# Mutating an antibody against ribosomal protein bL9

The target is bacterial large ribosomal subunit protein bL9: MKVILKEDIAALGRAGDVVEVARGYGRNYLIPRGKAVEATQQNQKQLEEQRRIILKRKAKELETARLLAEQIGGLKLELPRKVVDEGKLYGSVSAKDLVEKLAEFQIALDRKQVLLKEPIRTLGEYEVPVRLDAEVTAVLKVSVIEEK

The starting antibody Fv (residues numbered sequentially along each chain, prefixed H: for heavy and L: for light, with target residues unprefixed): VH: EVQLQESGPSLVKPSQTLSLTCSVTGDSVDDDSGSWIRKFPGNKLEYMGYISDDGIPYYHPSLKSRISITRDTSKNQYYLQLNSVTTEDTATYYCASRKIDVWGAGTTVTVSS VL: DIVLTQSPATLSVTPGDSVSLSCRASQSIVFRLHWYQQKSHESPRLLIKYADDLESGIPSRFSGSGSGTDFTLSINSVETEDFGMYFCQQGLPILFTFGGGTKLEIK

The two are predicted to dock like this:
């Protein structure tokens, strides 16, 4: 069956693409979950209008993500931590710690959006990628400083 | 289809703790997080806060000292606790999806002596 | 905090009339304004996202416009089922705020 994607889906296409999918996948997964609409067609003009509406909504979602990325990029998070020796932290700073700190600035993210491969274990300055959309990644500036 | 249902007491005395449960049913791929909103008798809506899919709560600053939002993923439930209530906390309480596009039926709570 | 001011507080109309409801933000929110309807004994229902994007299943007599600080919800030819409260709402993925509401009632 043919569907119009309402969002970017890996290995399938981008929002607004008309793609052919297995009937069960379209009817039992994509459409009920709002990820696509059925591309039933009596004329080309109706299909293009449906696609235009989907792309307009996606563009507003992307612009919202970009505005949040600018807000995050303007921050510098300071995280005081106890140290044991030569700038080594007693514990660590994790993605969860960064999400909790961002909540103090009324920025609500999930831990999986904070792309920190390994916990931070030393004092210093860090730039941590934050995924806000499939196409939008912000840079979070983190300063881990010594706590007295 | 995702459905939300609030439950809890309809009457709470001043200075007590208000405790509400939100039960979620249906298949959800985007089991994001639960929001709590209340509507005061004058039709004023207030967003109270939400809890993320990692269990991290976010609260309205005016409520931060007395609100707690938690969850139990095994029961597919969200919880609201509001401590030290007054008559000004009389409202209809709703749970909703993170984007507040799906709402529960609401439960009316009266705070009175 | 961003304050949303809705006007008028009450609109009394006859079915078939066309109406406009106003929402004004205390600072620019660009297009990040959403509209909800709440009928008596019902939960709020999302009508419009991002100022002018009509939600699926909402009648085409509803439309939204505006950007920046001034937003309008329009109902072309009000039907008896349209009476109730209308709220505007703003938010990034941050804490949301609501306007004070407009009551649409039968004349």

Every structure and outcome here is a computed prediction, not a laboratory measurement.

## 1. H:Ser52 and H:Ile56

The first mutant has isoleucine in place of H:Ser52 and threonine in place of H:Ile56, which only graze the target's Asp110 and Val99, respectively. All told, it is predicted to bind more weakly than the starting design. It finds no reliable pose, and such faint original contacts do not explain why.

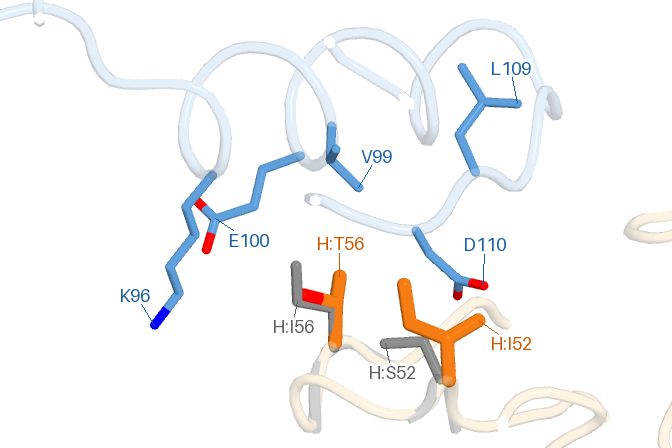
Isoleucine at H:52 and threonine at H:56, laid onto the earlier pose near Val99 and Asp110, with old side chains gray, new ones orange and target residues blue. These views use one predicted model apiece and draw its polar contacts as dashes; the description keeps to bonds found in a majority of the models.

## 2. L:Phe31 and L:Asp52

Leucine goes in place of L:Phe31, which rests on Lys60 and Glu63, and asparagine in place of L:Asp52, which forms salt bridges with Lys56 and Lys60. Modelled binding drops. The placement becomes uncertain, perhaps because neutral asparagine cannot balance the lysines' charge, though losing the ring may also matter.

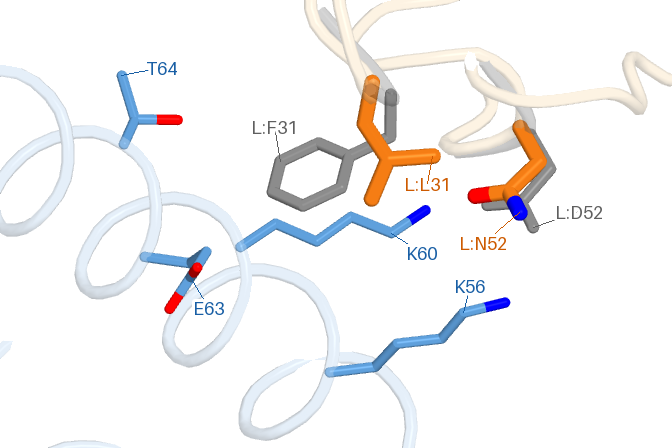
Leucine at L:31 and asparagine at L:52, laid onto the earlier pose beside Lys56, Lys60 and Glu63.

## 3. H:Arg98 and L:Pro93

This mutant puts histidine in place of H:Arg98, the salt-bridge partner of Asp110, and phenylalanine in place of L:Pro93, which brushes Gln106 and Ala108. The change seems to hurt predicted binding. No dependable pose emerges; histidine, shorter and mostly uncharged, is probably a poor partner for aspartate.

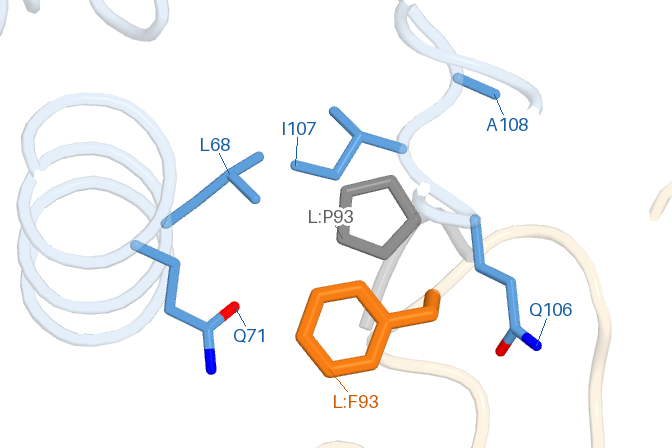
Phenylalanine at L:93 near Gln106 and Ala108.

## 4. H:Asp53 and H:Tyr58

Lysine goes in place of H:Asp53, which pairs with Lys112 but lies near the like-charged Asp110. Phenylalanine goes in place of H:Tyr58, which packs on Val99, Ala103 and Ala108 and hydrogen-bonds to the Leu109 backbone.

Overall, the mutant is expected to bind about the same, so the starting design stays. The lysine finds no steady partner, the ring keeps only the alanines, and H:Arg98 loses its salt bridge. New light-chain packing on Glu63 and Leu67 may compensate.

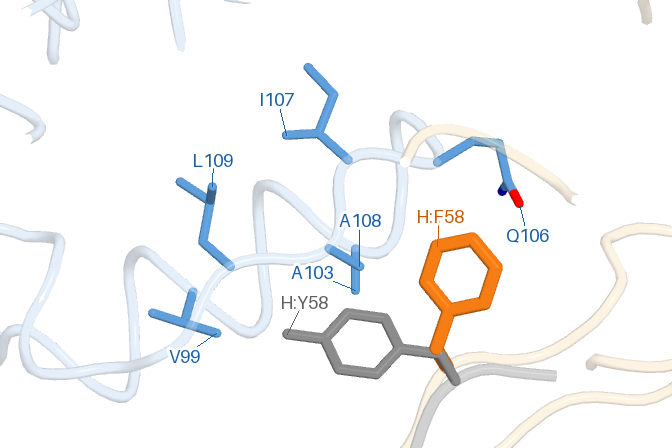
Phenylalanine at H:58 with Val99, Ala103, Ala108 and Leu109.

## 5. H:Asp54, H:Arg98, L:Phe31 and L:Asp53

Tryptophans go in place of H:Asp54 and H:Arg98, which form salt bridges with Arg111 and Asp110, respectively. Glutamate goes in place of L:Phe31, on Lys60 and Glu63, and glutamine in place of L:Asp53, which pairs with Arg57 and Lys60.

Binding falls in the prediction. The mutant cannot be placed with confidence, plausibly because it removes charge pairs on both chains at once.

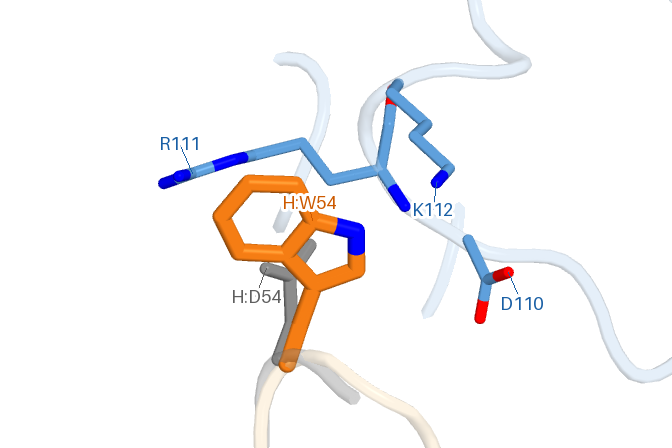
Tryptophan at H:54, laid onto the earlier pose by Asp110, Arg111 and Lys112.

## 6. L:Arg32 and L:Pro93

Glutamate goes in place of L:Arg32, which lies against Thr64, and leucine in place of L:Pro93, at the fringe of Gln106 and Ala108. The change seems to help predicted binding greatly, and this becomes the best design so far.

L:Glu32 adds a hydrogen bond to Thr64, and L:Leu93 packs on Gln106. The pose shifts: L:Val30 meets Glu63 and Leu67, while H:Tyr58 leaves Ala108 and Leu109. An acid may suit this lysine- and arginine-rich helix better than arginine does, but neither mutation is tested alone.

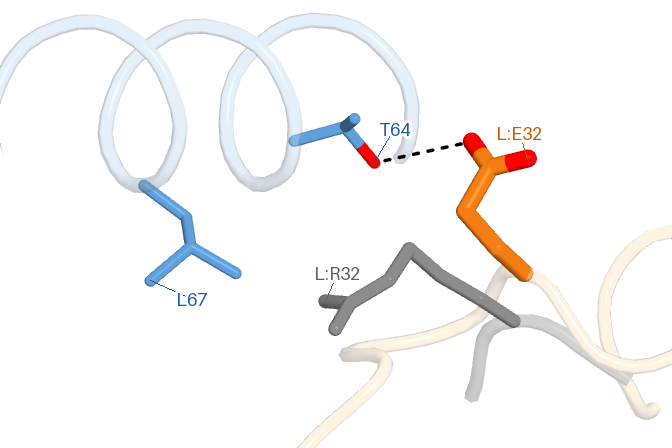
Glutamate at L:32 beside Thr64 and Leu67.

## 7. L:Val30 and L:Ile94

Leucines go in place of L:Val30, on Glu63 and Leu67, and L:Ile94. That isoleucine now packs on Ala103, Gln106, Ile107 and Ala108, and its backbone hydrogen-bonds to that of Gln106.

On balance, the mutant is computed to bind more weakly than the best design so far. L:Leu30 keeps the same partners, but L:Leu94 retains only Ala108. Isoleucine's branch near the backbone may fit this target loop better.

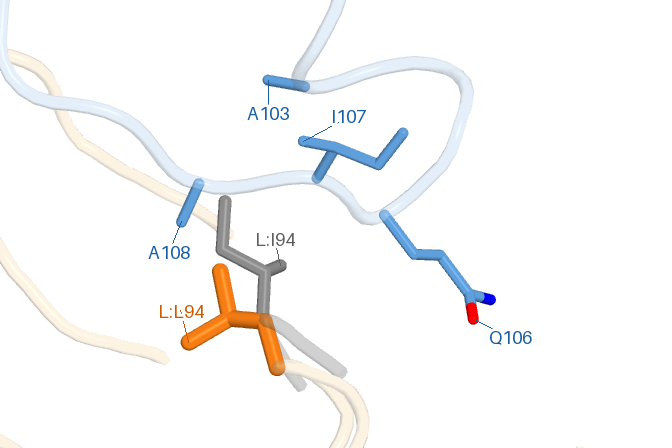
Leucine at L:94 with Ala103, Gln106, Ile107 and Ala108.

## 8. L:Phe31 and L:Ile94

Leucine in place of L:Ile94, against the Gln106 loop, now accompanies histidine in place of L:Phe31, on Lys60 and Glu63. Predicted binding declines.

Histidine packs on Lys60 and hydrogen-bonds to Glu63, but L:Leu94 again holds only Ala108, and L:Leu95 loses its backbone hydrogen bond to Gln106. The repeated pattern casts suspicion on L:94.

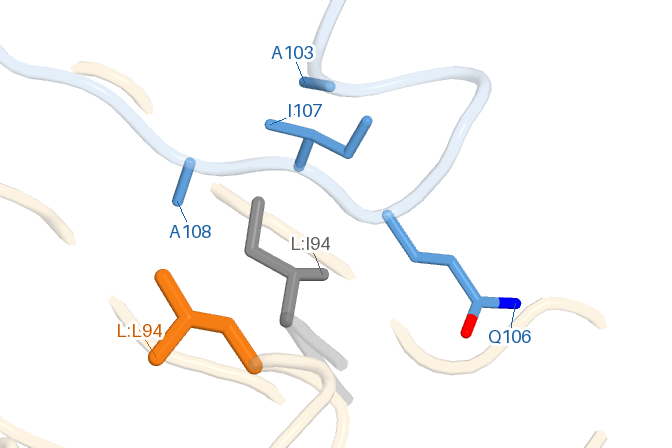
Leucine at L:94 facing Ala103 and the Gln106 to Ala108 stretch.

## 9. L:Phe31, L:Glu32, L:Lys49 and L:Ile94

Aspartate goes in place of L:Phe31, on Lys60 and Glu63, and asparagine in place of L:Glu32, the partner of Thr64. Glutamate goes in place of framework residue L:Lys49, near the like-charged Arg57, and serine in place of L:Ile94, on the Gln106 loop.

The combination appears to hurt modelled binding badly. No trustworthy pose results. Any charge relief near Arg57 is probably outweighed by shrinking side chains that packed on the target.

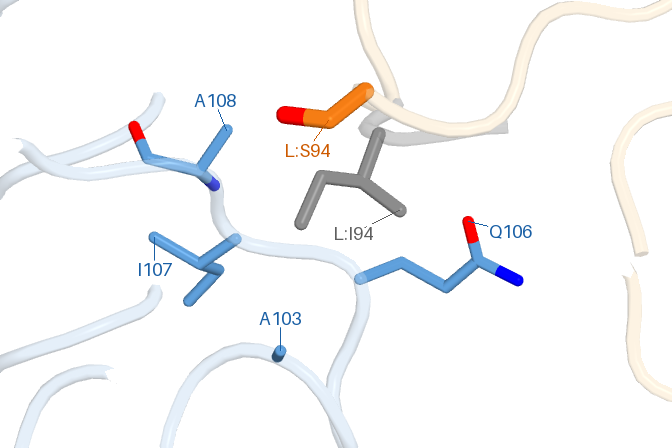
Serine at L:94, laid onto the earlier pose by Ala103, Gln106, Ile107 and Ala108.

## 10. L:Ser28, L:Asp53, L:Ile94 and L:Leu95

Histidine goes in place of L:Ser28, which skims Leu67, and glutamine in place of L:Asp53, paired with Arg57 and Lys60. Valine in place of L:Ile94 and histidine in place of L:Leu95 alter neighbors that both pack on and hydrogen-bond to Gln106.

Taken together, the mutations are predicted to weaken binding greatly. The pose is left unresolved, perhaps because the holds on helix and loop are both disturbed.

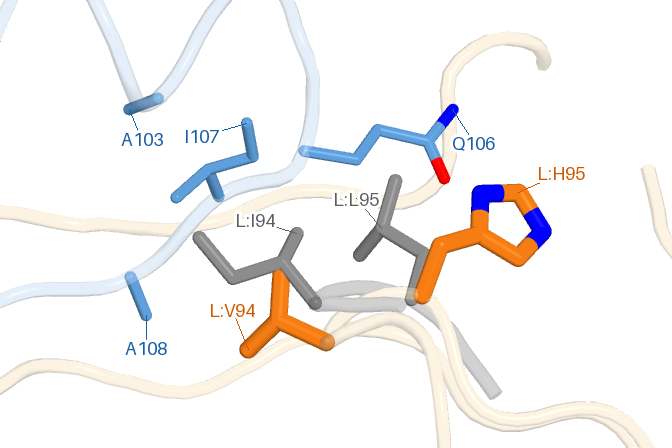
Valine at L:94 and histidine at L:95 near Gln106 and Ala108.

## 11. H:Ile56 and L:Ile94

Serine goes in place of H:Ile56, now lightly touching Lys96 and Glu100, and leucine in place of L:Ile94, on the Gln106 loop. Computed binding drops steeply.

The serine grazes Lys96 and Arg111. L:Leu94 keeps most of isoleucine's contacts this time, though L:Leu93 loses its packing on Gln106 and L:Leu95 its hydrogen bond. Leucine may unsettle its neighbors, but the contacts do not fully explain so large a fall.

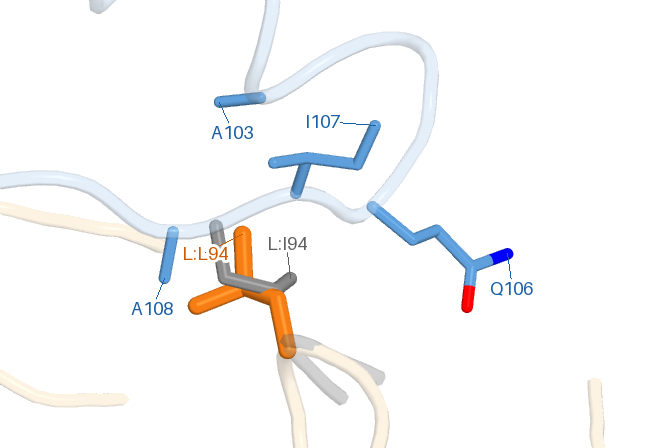
Leucine at L:94 among Ala103, Gln106, Ile107 and Ala108.

## 12. H:Asp53, H:Tyr58, L:Phe31 and L:Tyr50

Tyrosine goes in place of H:Asp53, near the like-charged Asp110, and glycine in place of H:Tyr58, on Ala103. Tyrosine also goes in place of L:Phe31, on Lys60 and Glu63. Threonine goes in place of L:Tyr50, which packs on Arg57 and makes a backbone hydrogen bond to Lys60.

The set seems to help predicted binding, and it becomes the best design so far. H:Tyr53 packs on Asp110 and hydrogen-bonds to it and to the Arg111 backbone. L:Tyr31 preserves the ring's packing, and L:Thr50 adds a hydrogen bond to Lys60. These gains presumably outweigh the lost contact at H:58 and the broken salt bridge between L:Asp53 and Lys60.

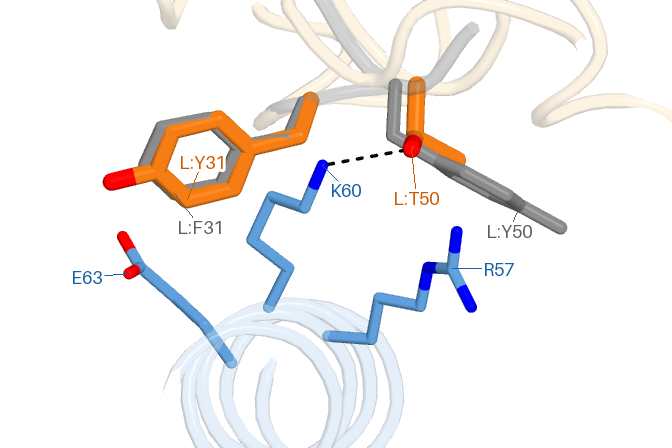
Tyrosine at L:31 and threonine at L:50 with Arg57, Lys60 and Glu63.

## 13. L:Asp53 and L:Leu93

Isoleucine goes in place of L:Asp53, still paired with Arg57, and phenylalanine in place of L:Leu93, on Gln106. All told, this mutant is expected to bind far more weakly.

Phenylalanine still packs on Gln106, but isoleucine merely brushes Lys60, and L:Thr50 loses a hydrogen bond to that lysine. A hydrophobic side chain probably suits this basic patch poorly.

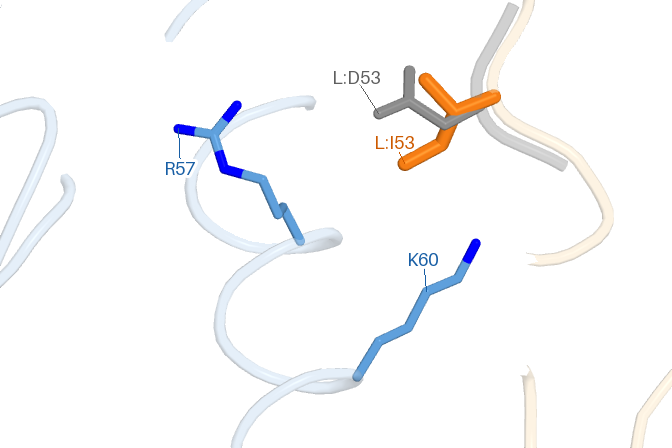
Isoleucine at L:53 near Arg57 and Lys60.

## 14. H:Gly58 and L:Leu95

Tyrosine returns in place of H:Gly58, which has no steady contact, and proline goes in place of L:Leu95, which packs on and hydrogen-bonds to Gln106. Modelled binding rises, and both mutations are kept.

H:Tyr58 packs on Ala103 and Ala108 and hydrogen-bonds to the Leu109 backbone. H:Tyr53 gains Lys112 but loses its hydrogen bond to Asp110. Proline makes only slight contact with Gln106, so the restored ring is the likelier contributor, although proline could stiffen its loop.

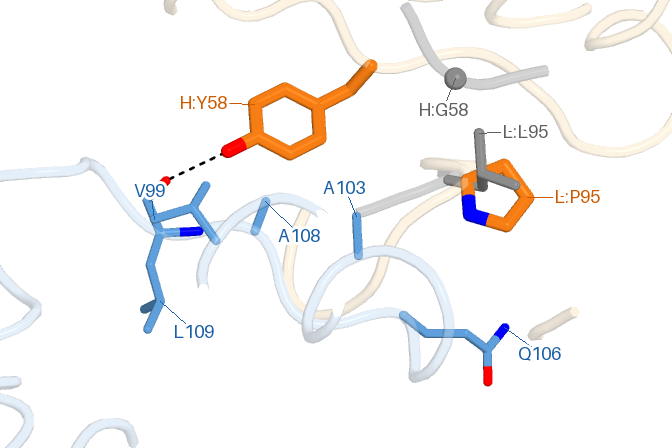
Tyrosine at H:58 and proline at L:95 with Ala103, Gln106, Ala108 and Leu109.

## What the predictions favor

The best design overall is mutant 14: VH: EVQLQESGPSLVKPSQTLSLTCSVTGDSVDDDSGSWIRKFPGNKLEYMGYISYDGIPYYHPSLKSRISITRDTSKNQYYLQLNSVTTEDTATYYCASRKIDVWGAGTTVTVSS VL: DIVLTQSPATLSVTPGDSVSLSCRASQSIVYELHWYQQKSHESPRLLIKTADDLESGIPSRFSGSGSGTDFTLSINSVETEDFGMYFCQQGLLIPFTFGGGTKLEIK

It carries H:Tyr53, L:Tyr31, L:Glu32, L:Thr50, L:Leu93 and L:Pro95. Its interface is confidently modelled, and it is predicted to bind far better than the start.

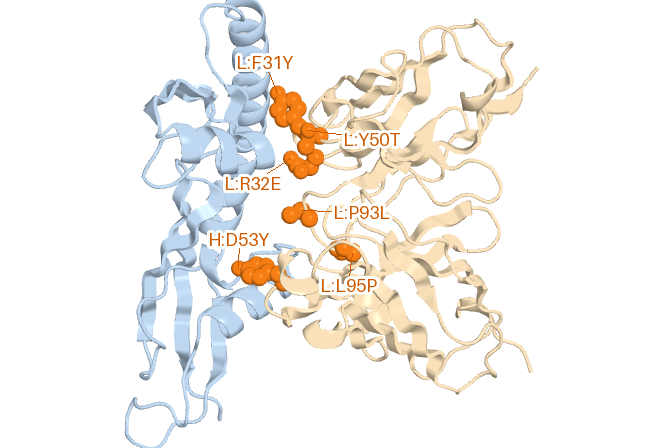
The final complex, with the target pale blue, the binder pale orange and side chains that differ from the start as orange spheres.

Because mutations always come in groups, preferences at single positions are inferences. Along the target helix from Lys56 to Leu68, the predictions favor acidic and polar partners: L:Asp52 for Lys56 and Lys60, L:Thr50 for Lys60, and L:Glu32 for Thr64. Packing comes from an aromatic ring at L:31 and the aliphatic L:Val30 and L:Leu92.

Around Ala103 and the loop from Gln106 to Ala108, they favor close hydrophobic fit from L:Leu93, L:Ile94 and H:Tyr58, whose hydroxyl can also reach the Leu109 backbone. At Asp110, they favor a positive charge at H:98 and tyrosine rather than an acid at H:53.

The predictions argue against removing the charge at L:Asp52, L:Asp53 or H:Arg98, and against shrinking H:Ile56. Above all, they discourage replacing L:Ile94: every mutant that does so fares worse, even with leucine or valine.